How a small helical binder meets a basic and aromatic face of a NUDIX hydrolase

The surface covered here is a patch of loops and strand edges on a NUDIX hydrolase from Streptomycetaceae, a member of a family that typically cleaves nucleoside diphosphates linked to other groups. The patch is rich in positive charge and aromatic rings, with a few glycines where the backbone lies open. The binder is a 68-residue minibinder. Everything below, the structures and the changes in binding alike, is the output of computational models; none of it has been observed in an experiment.

The target sequence is: MTNTAEVSKGYTRDCWPMASGVLIMDRDEKVLLVHPNYHKDRWLFPGGGLESAQQDTPQRAAAREVAEELGVALPVGRMLVSDWVMKDGRFFEELVFVFDGGVVDEKTKEKFQTPDGELRGWAFLHPDEAAARLAPPDARRLQGALAAKKSGVPVYLEHGRPAPEQVIGLVP
The starting binder sequence is: GKTMDELFDELYALVEKFPNSEKLKAVNEPAKFLYQNSFYKKPSEAQIKEMEELLALAKKLAEEEAKK

This is the structural model for those sequences.
């Protein structure tokens, strides 16, 4: 078995971080967002970054973060979105997934806990209200996730938008 | 104190005001990292302090840009 230090020294391919969010809805078609206590205005999907020490896959990271943030074990299903976050004045490049967290009932909502005190709260919001609380690329990602849940077909996005067809020409 | 998103939004407003300042772009790079990480993990006290220091530097640089 190659030790990690030797593999790390020889690795020359570019790497980007990855994160996973979870689309959790209720029976009124509202979407769950969380409000961290270290943000005033910015709300987020439940989720977080992949951690190699946890041996995360994107789907396992989604499930782990739900358990950590909400104190409940929910089934986390298929991928709805893969979204390439583009570098701009506010963001670095990363790959973000959104997985289907299903539909929860009121009894399940009563079990939610914020065990480490990192959240101000959470809310189930109509999609338009949820979009208003997200950063604009995340709001577009929400719309993509909702569309993928309805259609049954996952979507690839770039900065929350459908990616156009690409043609890379060769110079003769 | 101010939260990570408040600190970054204030800093980024200066960057937008002087979009051709290479010095403000350079301050914005570590600020973006601190801000985006707060979407995934609670920032430490040291990370909040680092953002506060970046904002102070950005304010100084913006004052210098305004004199040009």
């Amino acid at each position: 078995m190659t030790n990690t230090a030797e593999v790390s020294k020889g690795y020359t391919r570019d790497c980007w971080p990855m994160a996973s969010g979870v689309l959790i809805m209720d029976r009124d078609e509202k979407v769950l967002l969380v409000h961290p206590n270290y943000h005033k205005d910015r709300w987020l999907f439940p989720g977080g970054g992949l951690e190699s020490a946890q041996q995360d896959t994107p789907q396992r990271a989604a499930a782990r973060e739900v358990a950590e943030e909400l104190g409940v074990a929910l089934p986390v299903g298929r991928m709805l979105v893969s979204d390439w976050v583009m570098k701009d004045g506010r963001f670095f490049e990363e790959l973000v997934f959104v997985f289907d967290g299903g539909v929860v009932d009121e009894k399940t909502k009563e079990k939610f806990q914020t065990p480490d005190g990192e959240l101000r709260g959470w809310a189930f919001l109509h999609p338009d209200e949820a979009a208003a609380r997200l950063a604009p690329p995340d709001a577009r990602r929400l719309q993509g996730a909702l569309a993928a849940k309805k259609s049954g077909v996952p979507v690839y996005l770039e900065h929350g938008r459908p990616a156009p067809e690409q043609v890379i020409g060769l110079v003769p | 104190g101010k939260t990570m998103d408040e600190l970054f939004d204030e800093l980024y407003a200066l960057v937008e005001k002087f979009p051709n300042s290479e010095k403000l772009k350079a301050v914005n790079e570590p600020a973006k990292f601190l801000y985006q990480n707060s979407f995934y993990k609670k920032p430490s006290e040291a990370q909040i302090k680092e953002m506060e220091e970046l904002l102070a530097l950005a304010k100084k640089l913006a004052e210098e840009e305004a004199k040009k």

Two stretches of the target dominate the patch. One runs from Tyr38 to Leu44 and includes His39, Lys40 and Arg42. The other runs from Lys87 to Phe92 and includes Gly89, Arg90 and Phe91. Ala19, Gly48 and Glu94 lie at the edge. In the starting model, the binder's first helix brings Asp5 and Glu6 to the first stretch, and Phe8, Asp9 and Tyr12 to Arg90. Its second helix lays Asn28, Lys32, Phe33 and Gln36 along the second stretch, and Phe39 reaches back to the first. The loop that follows places Tyr40 near Ala19 and Glu94, and Lys42 and Pro43 against Tyr38. Each step below changes the parent, meaning the best design so far.

The first step combines Asn28Val + Lys42Ser. In the parent, the side chain of binder Asn28 hydrogen-bonds to the backbone of target Gly89, and binder Lys42 lies against target Tyr38. Is this pair likely to be harmful to binding? No, the prediction is roughly neutral, and the parent stays. Val28 has no lasting contact with the target, while Ser42 still touches Tyr38. The contacts do not show what makes up for the lost hydrogen bond.

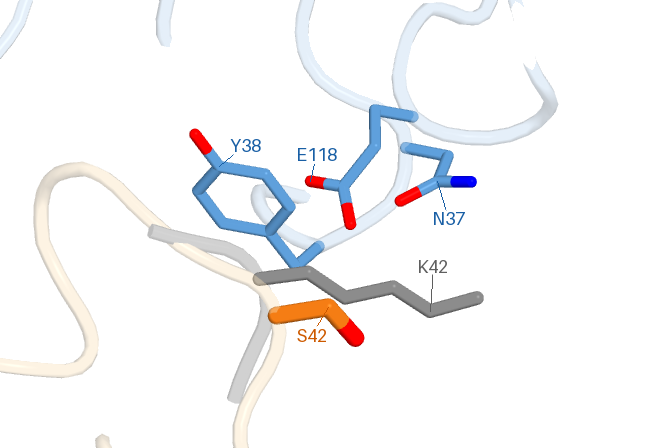
Close-up of Lys42Ser, with the old side chain in gray, the new one in orange and target residues Asn37, Tyr38 and Glu118 in blue. These views use one predicted model apiece and draw its polar contacts as dashes; the text counts only contacts that most of the models share.

The next step combines Phe33Leu + Tyr35Trp + Lys42Asn. Binder Phe33 covers target Phe92, Tyr35 comes only marginally near Arg42 and Arg90, and Lys42 lies against Tyr38. Would the binder bind better or worse with all three mutations? Worse, according to the model, so the parent is kept. The variant's placement is too uncertain for new contacts to be read. The larger tryptophan may be hard to fit between the two arginines, but the three mutations cannot be separated.

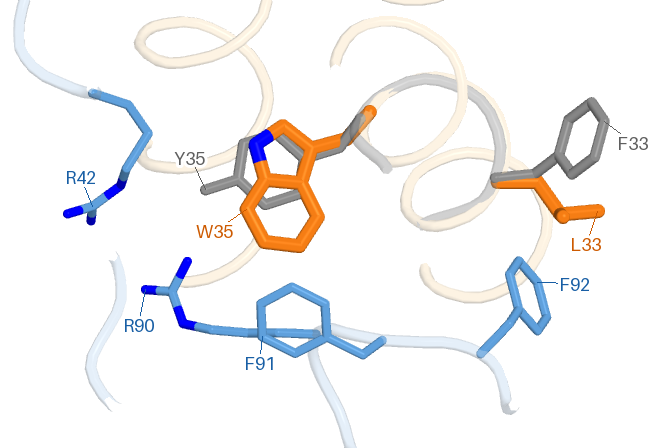
Close-up of Tyr35Trp and Phe33Leu, laid onto the earlier design's pose, near target Arg42, Arg90, Phe91 and Phe92.

Now take Asp5Val + Glu29Trp. Binder Asp5 sits against target His39, and its side chain hydrogen-bonds to the backbone of Lys40 and Asp41. Binder Glu29 lies at the fringe of Lys87 and Phe92. Does this variant bind the target more tightly than the parent does? No, it is predicted to bind less tightly, and the parent remains. Again the model gives no dependable placement. Both mutations remove an acid from near a target lysine, and valine cannot replace the hydrogen bonds of Asp5, which may be part of the cost.

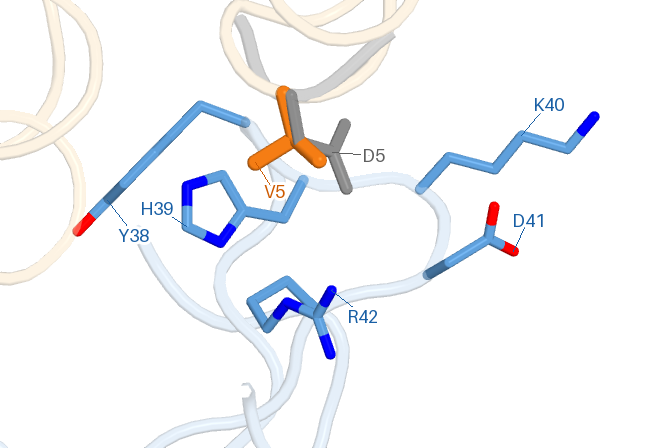
Close-up of Asp5Val, laid onto the earlier design's pose, near target Tyr38, His39, Lys40, Asp41 and Arg42.

The following step pairs Asp9Glu + Lys32Met. Binder Asp9 forms a salt bridge with target Arg90. The side chain of Lys32 hydrogen-bonds to the backbone of Asp88 and lies along Gly89, Arg90, Phe91 and Phe92. Does the pair favour binding or disfavour it? It is predicted to favour it, and the variant becomes the new parent. Glu9 keeps the salt bridge, Met32 rests on Gly89 and Arg90, and binder Glu29 now pairs with Lys87. A likely contribution is that methionine offers a greasy chain without adding positive charge beside Arg90 and Lys87, though Asp9Glu came with it.

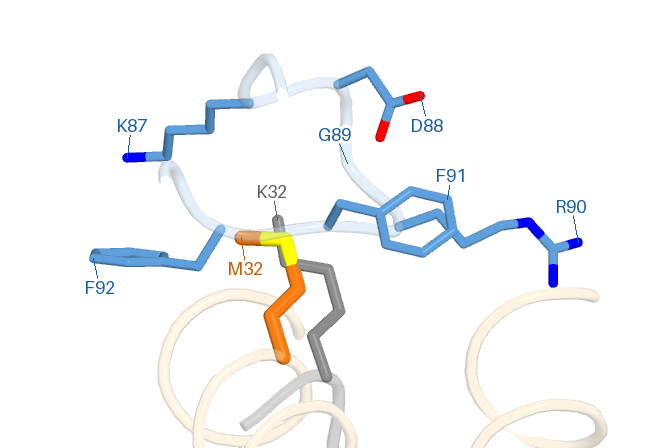
Close-up of Lys32Met with target Lys87, Asp88, Gly89, Arg90, Phe91 and Phe92.

From this parent, consider Glu29Tyr + Phe39Leu. Binder Glu29 holds its salt bridge with target Lys87. Phe39 hydrogen-bonds to His39 through its own backbone, while its ring lies against Arg42 and Phe91. Choose one label for the pair: beneficial, detrimental or neutral. Detrimental, by prediction; the parent stands. Tyr29 finds no stable partner. Leu39 keeps the backbone hydrogen bond and the Arg42 contact, and binder Met32 and Tyr35 now reach Phe91. The lost charge pair with Lys87 is the plainest candidate for the drop, although the share of each mutation is unknown.

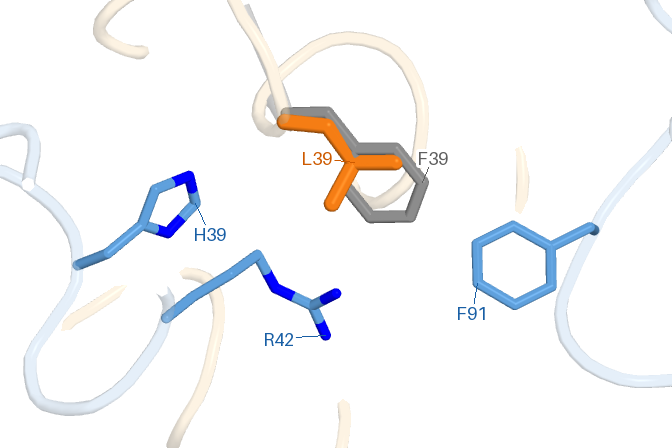
Close-up of Phe39Leu with target His39, Arg42 and Phe91.

Another step makes Asp5Asn + Met32Leu. In the parent, binder Asp5 hydrogen-bonds to target His39, and Met32 lies over Gly89 and Arg90. Does the pair compromise recognition of the target? Yes, the model expects recognition to be badly compromised, and the parent is retained. No trustworthy contacts can be read for the variant. Asparagine is close to aspartate in size but lacks its negative charge, which may matter beside so basic a stretch. How much Met32Leu adds cannot be told.

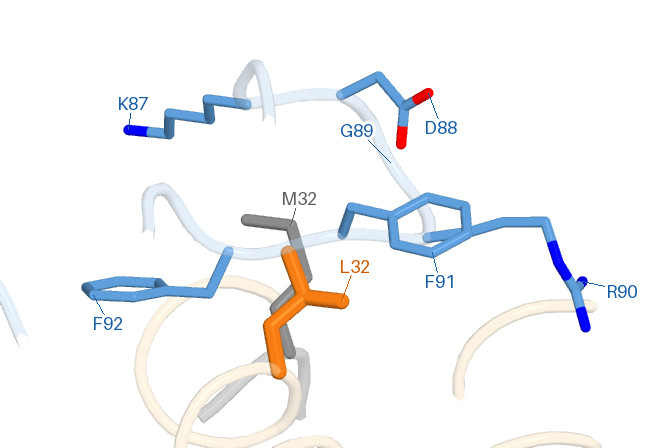
Close-up of Met32Leu with target Lys87, Asp88, Gly89, Arg90, Phe91 and Phe92.

Phe8Tyr + Tyr40Thr comes next. Binder Phe8 stacks its bulk against target Arg90. Tyr40 covers Ala19 and Gly48 and hydrogen-bonds to Tyr38 through its backbone. Is the pair likely to be harmful to binding? Yes, it is predicted to be harmful, so the parent does not change. The variant's pose is not reliable enough to describe. Threonine is much smaller than tyrosine and probably cannot cover the same ground at position 40, but Phe8Tyr may also contribute.

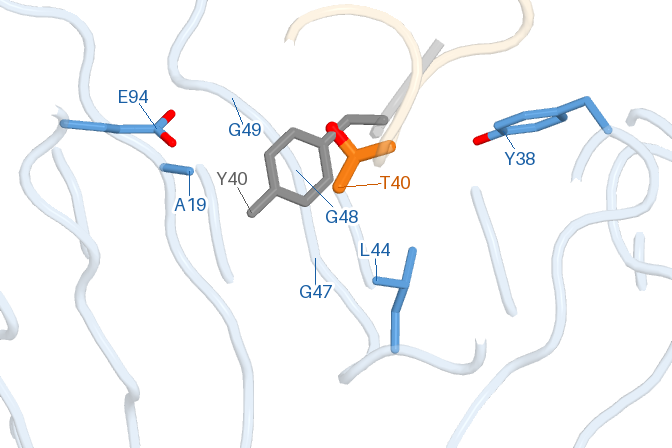
Close-up of Tyr40Thr with target Ala19, Tyr38, Leu44, Gly47, Gly48, Gly49 and Glu94.

Next, Asp5Glu + Gln36Ile. Binder Asp5 hydrogen-bonds to target His39. Gln36 touches Phe91 and Phe92, and its side chain hydrogen-bonds both to the backbone of Phe92 and to Glu94. Would the binder bind better or worse? Much worse, the model predicts, and the parent is unchanged. No firm pose emerges. Isoleucine's side chain cannot form hydrogen bonds, so both of those made by Gln36 would go, a likely part of the loss. Glu5 keeps the charge but is longer, and its effect cannot be isolated.

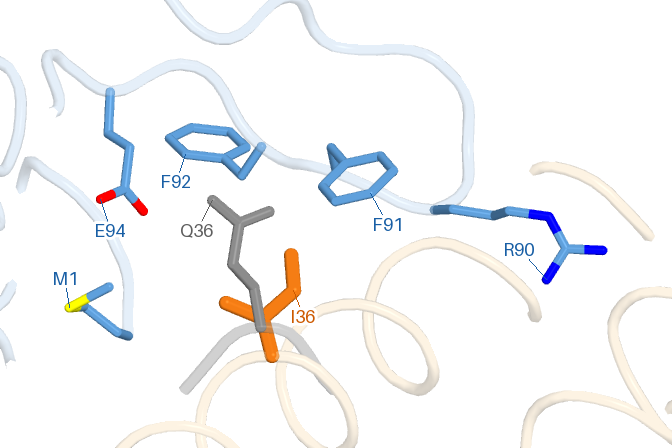
Close-up of Gln36Ile with target Met1, Arg90, Phe91, Phe92 and Glu94.

A triple mutation follows: Leu14Glu + Phe33Gly + Tyr35Asn. Binder Leu14 has no steady contact with the target, Phe33 covers Phe92, and Tyr35 hydrogen-bonds to Arg42. Does the variant bind the target more tightly than the parent does? Yes, more tightly by prediction, and it becomes the new parent. Glu14 and Asn35 make no lasting contacts, and Gly33 only grazes Phe92. Elsewhere on the binder, Thr3 now meets His39, Glu6 meets Lys40 and Glu29 meets Phe92, while Gln36 loses its hydrogen bond to Glu94 and Ser38 loses one to His39. Trimming two large rings may let the binder settle differently, but the contacts do not fully explain the gain.

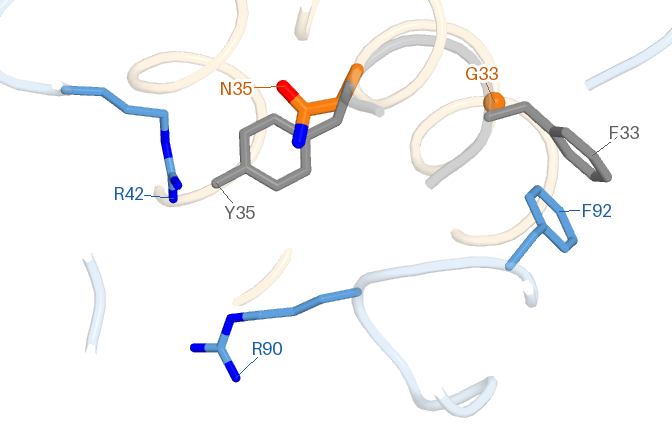
Close-up of Tyr35Asn and Phe33Gly with target Arg42, Arg90 and Phe92.

On this new parent, try Thr3Ile + Glu6Lys + Pro43His. Binder Thr3 touches target His39 and Lys40, Glu6 forms a salt bridge with Lys40, and Pro43 lies against Tyr38. Do these mutations together favour binding or disfavour it? They are predicted to disfavour it strongly, and the parent holds. The model offers no settled pose. Glu6Lys replaces an attraction to Lys40 with a likely repulsion, which is a reasonable suspect, though not an isolated one.

A single mutation now, Met32Lys. In the parent, binder Met32 lies across target Gly89, Arg90, Phe91 and Phe92. Choose a label: beneficial, detrimental or neutral. Detrimental, the model predicts, and the parent keeps its methionine. Lys32 gains a side-chain hydrogen bond to the backbone of Asp88 and still touches Gly89, Arg90 and Phe92, but not Phe91; binder Tyr40 also loses Leu44. With nothing else mutated, the effect belongs to this position. The new hydrogen bond apparently does not repay the cost of a positive charge next to Arg90 and Lys87.

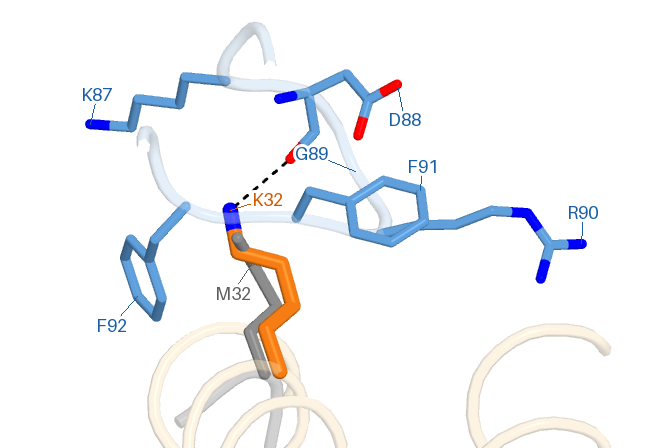
Close-up of Met32Lys with target Lys87, Asp88, Gly89, Arg90, Phe91 and Phe92.

Now Glu9Asp + Phe39Leu. Binder Glu9 is paired with target Arg90. Phe39 hydrogen-bonds to His39 through its backbone and rests its ring on Arg42 and Leu44. Does the pair compromise recognition of the target? No, recognition is predicted to improve, and this variant is the new parent. Asp9 keeps the salt bridge, and Leu39 keeps the backbone hydrogen bond and Arg42. Met32 now reaches Lys87, and Asn35 touches Phe91 while its side chain hydrogen-bonds to the backbone of Arg90. A smaller residue at 39 may let the second helix sit where Asn35 can reach, though Glu9Asp was made at the same time.

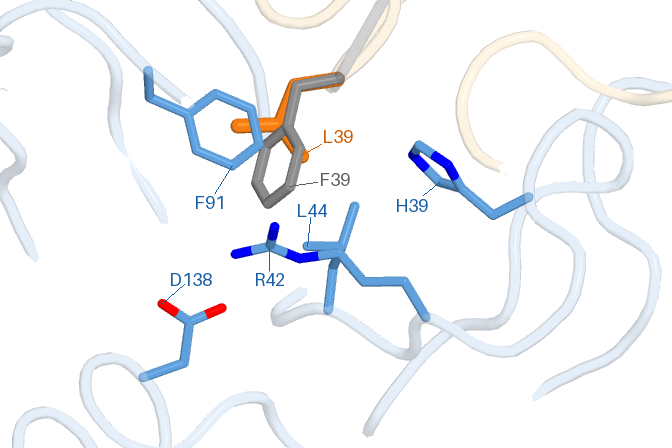
Close-up of Phe39Leu with target His39, Arg42, Leu44, Phe91 and Asp138.

The next step is Phe8Tyr + Asn28Ser. Binder Phe8 lies on target Arg90, and the side chain of Asn28 hydrogen-bonds to the backbone of Gly89. Is the pair likely to be harmful to binding? Yes, very harmful by prediction; the parent stays. Tyr8 now hydrogen-bonds to the Gly89 backbone itself, but Ser28 has no lasting contact. Leu39 gains Leu44, while Asn35 loses both Phe91 and its hydrogen bond to the Arg90 backbone. Serine is shorter than asparagine and may simply fall short of Gly89, but the two mutations remain entangled.

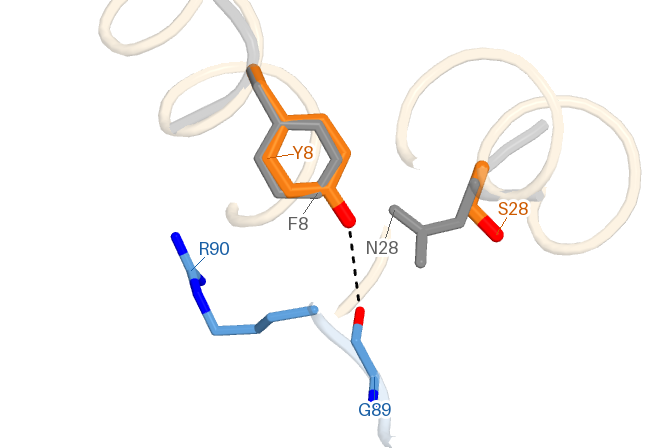
Close-up of Phe8Tyr and Asn28Ser with target Gly89 and Arg90.

Position 28 changes again in Asn28Asp + Leu39Ile + Tyr40Trp. Binder Asn28 holds the backbone of target Gly89. Leu39 hydrogen-bonds to His39 through its backbone and touches Arg42. Tyr40 covers Ala19, Leu44 and Gly48, with a backbone hydrogen bond to Tyr38. Would the binder bind better or worse? Far worse, the model says, and the parent is kept. Asp28 scarcely meets Gly89. Ile39 adds Leu44 and Phe91, and Trp40 exchanges Leu44 for Gly47; both keep their backbone hydrogen bonds. Glu29 loses Phe92, Met32 loses Lys87, and Asn35 loses its hydrogen bond to Arg90. Added bulk at 39 and 40 evidently does not make up for what is lost along the second helix, whichever mutation causes it.

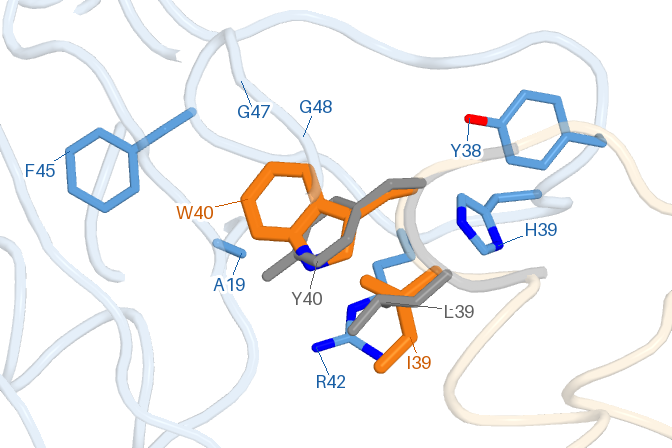
Close-up of Tyr40Trp and Leu39Ile with target Ala19, Tyr38, His39, Arg42, Phe45, Gly47 and Gly48.

Consider Met32Lys + Asn35Tyr. Binder Met32 spans target Lys87, Gly89, Arg90, Phe91 and Phe92. Asn35 touches Phe91, and its side chain hydrogen-bonds to the backbone of Arg90. Does this variant bind more tightly than the parent? No, it is predicted to bind far less tightly, and the parent is unchanged. Lys32 hydrogen-bonds to the Asp88 backbone but loses Lys87, and Tyr35 turns to Arg42 while keeping Phe91. Tyr40 gains Glu94 and Lys42 gains Glu118, yet Asp5 and Leu39 both lose His39, and Tyr40 loses its backbone hydrogen bond to Tyr38. The lysine's charge is a likely burden here too, and the bulk of Tyr35 may add to it.

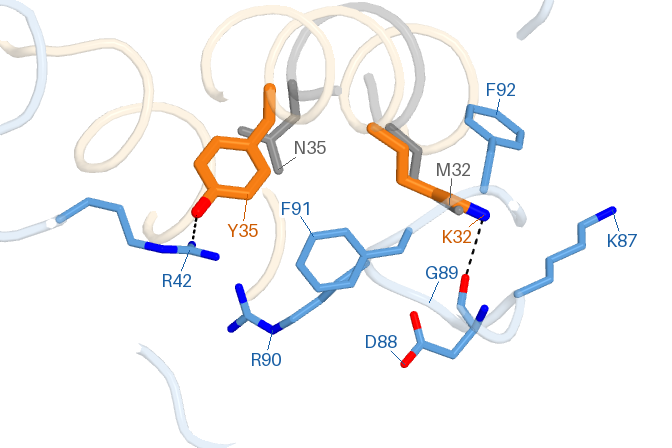
Close-up of Met32Lys and Asn35Tyr with target Arg42, Lys87, Asp88, Gly89, Arg90, Phe91 and Phe92.

Asn37Tyr + Pro43Thr is the next pair. Binder Asn37 has no steady partner, and Pro43 rests against target Tyr38. Does the pair favour binding or disfavour it? The prediction is that it disfavours binding, so the parent remains. Tyr37 is as idle as the asparagine was, and Thr43 no longer holds Tyr38. Losing the proline's contact with that aromatic ring is the only change seen at these positions, and so the likeliest reason.

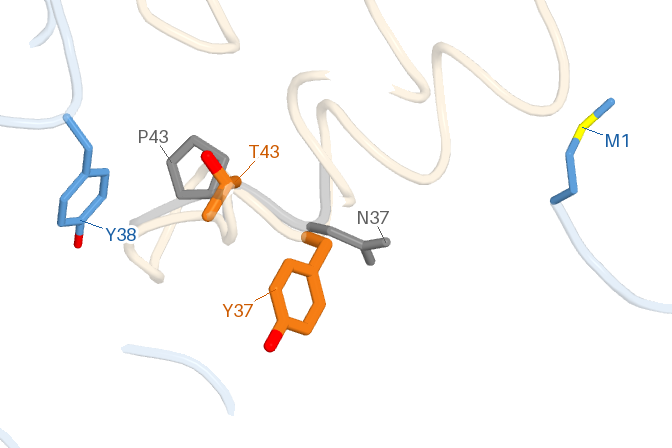
Close-up of Pro43Thr and Asn37Tyr with target Met1 and Tyr38.

Then comes Gly33Asn + Lys42Trp. Binder Gly33 only skims target Phe92, and Lys42 lies against Tyr38. Beneficial, detrimental or neutral? Strongly detrimental, by prediction, and the parent stands. Asn33 touches Phe92 no better than glycine did, while Trp42 covers Tyr38 and adds the target's Asn37. Meanwhile Met32 loses Lys87, and Asn35 loses both its contacts with Arg90 and Phe91. Extra bulk at one or both positions may disturb how the second helix sits, but the contacts do not say which.

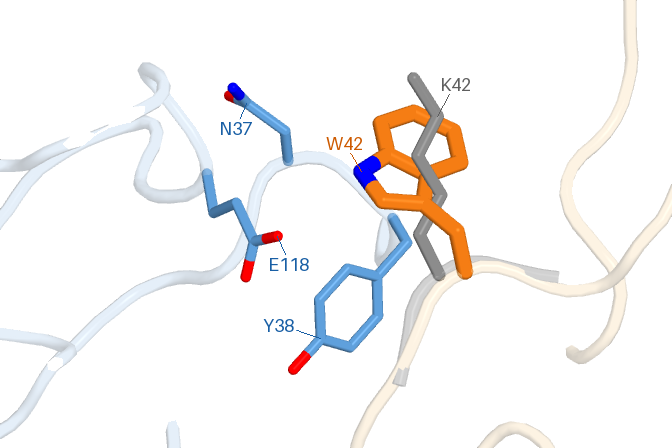
Close-up of Lys42Trp with target Asn37, Tyr38 and Glu118.

Another single mutation is Gln36Ser. Binder Gln36 touches target Phe91 and Phe92, and its side chain hydrogen-bonds to the backbone of Phe92. Does the mutation compromise recognition of the target? No, recognition is predicted to improve, and the variant becomes the new parent. Ser36 keeps the hydrogen bond to the Phe92 backbone but gives up the broader contact with the rings. Leu39 now reaches Phe91, and Tyr40 both touches and hydrogen-bonds to Glu94. The credit belongs to this mutation alone: a short polar side chain seems to keep the essential bond while leaving room for its neighbours.

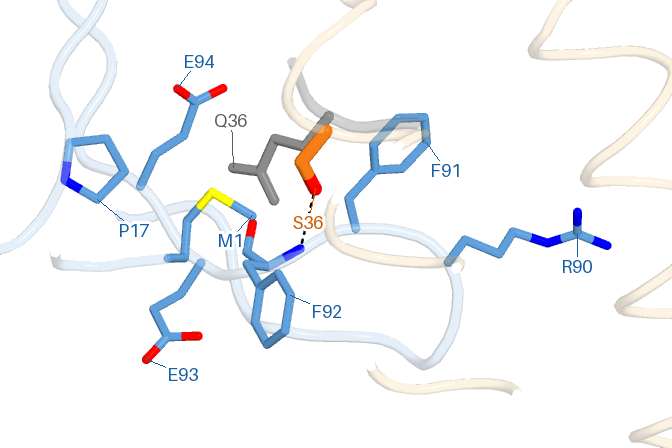
Close-up of Gln36Ser with target Met1, Pro17, Arg90, Phe91, Phe92, Glu93 and Glu94.

On that parent, take Asn35Lys + Pro43Leu. Binder Asn35 touches target Phe91 and hydrogen-bonds to the backbone of Arg90 through its side chain, and Pro43 lies against Tyr38. Is the pair likely to be harmful to binding? Yes, severely so in the model's view, and the parent is retained. Lys35 ends up close to Arg42, and Leu43 has no lasting contact. Leu39 gains Leu44 but loses Phe91, Glu6 loses Lys40, and Glu29 loses Phe92. Placing like charges together at Lys35 and Arg42 probably hurts, with the loss of Pro43 as a possible second cost.

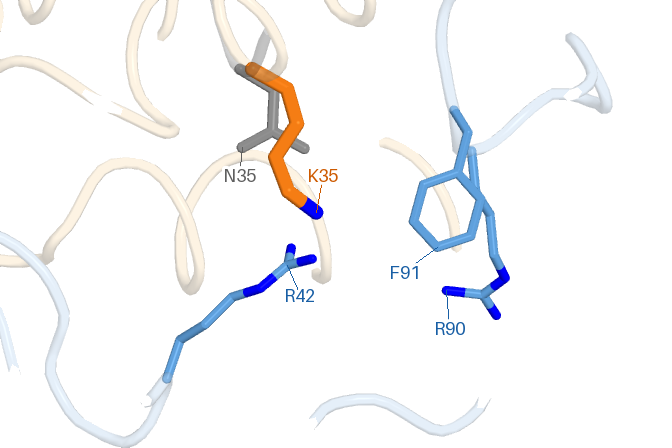
Close-up of Asn35Lys with target Arg42, Arg90 and Phe91.

The best design overall is therefore the parent that carries Gln36Ser. Relative to the start it has Leu14Glu, Lys32Met, Phe33Gly, Tyr35Asn, Gln36Ser and Phe39Leu, with Asp9 back to its original identity. It is predicted to bind far better than the starting design, and its modelled interface is confident.

The final binder sequence is: GKTMDELFDELYAEVEKFPNSEKLKAVNEPAMGLNSNSLYKKPSEAQIKEMEELLALAKKLAEEEAKK

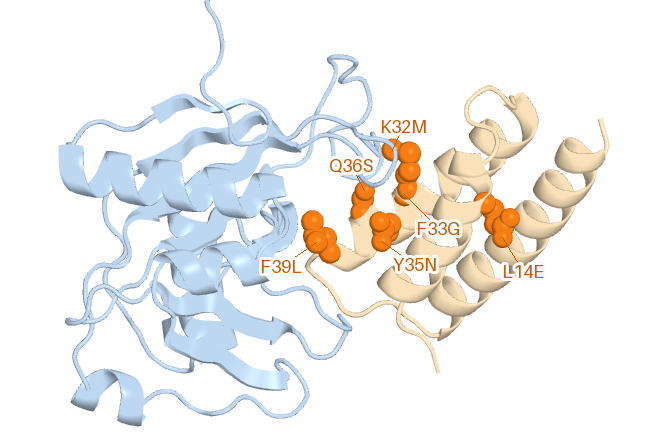
The whole final complex, with the target in pale blue, the binder in pale orange and the side chains that differ from the start as orange spheres.

What does this target want from a binder? The predictions favor acids facing its basic residues: Asp5 near His39 and Lys40, Glu6 near Lys40, Asp9 against Arg90 and Glu29 against Lys87. At position 9, aspartate and glutamate both keep the salt bridge. At position 5, valine, asparagine and glutamate all came with losses, though always in company. Lysine is best avoided at 32, where a single mutation shows the cost, and probably at 6 and 35.

Along the second helix, the predictions favor a flexible, uncharged methionine at 32 and small residues around it: glycine at 33, asparagine at 35, serine at 36 and leucine at 39. Only the serine was tested alone. Its lesson is that a short side chain able to hydrogen-bond to the Phe92 backbone can do better than a larger one. Asn28, which reaches the Gly89 backbone, looks worth keeping, but with some doubt: valine there came with no clear change, whereas serine and aspartate came with large losses in combinations.

At the loop, Tyr40 and Pro43 are the safer choices, since every replacement tried at either came with a loss, never in isolation. Position 42 seems to tolerate serine, while asparagine and tryptophan appeared only in weaker combinations. Phe8 against Arg90 is likewise best left alone on this evidence. Above all, more contact is not automatically better: several bulky replacements touched as much of the target or more, and were still predicted to bind worse.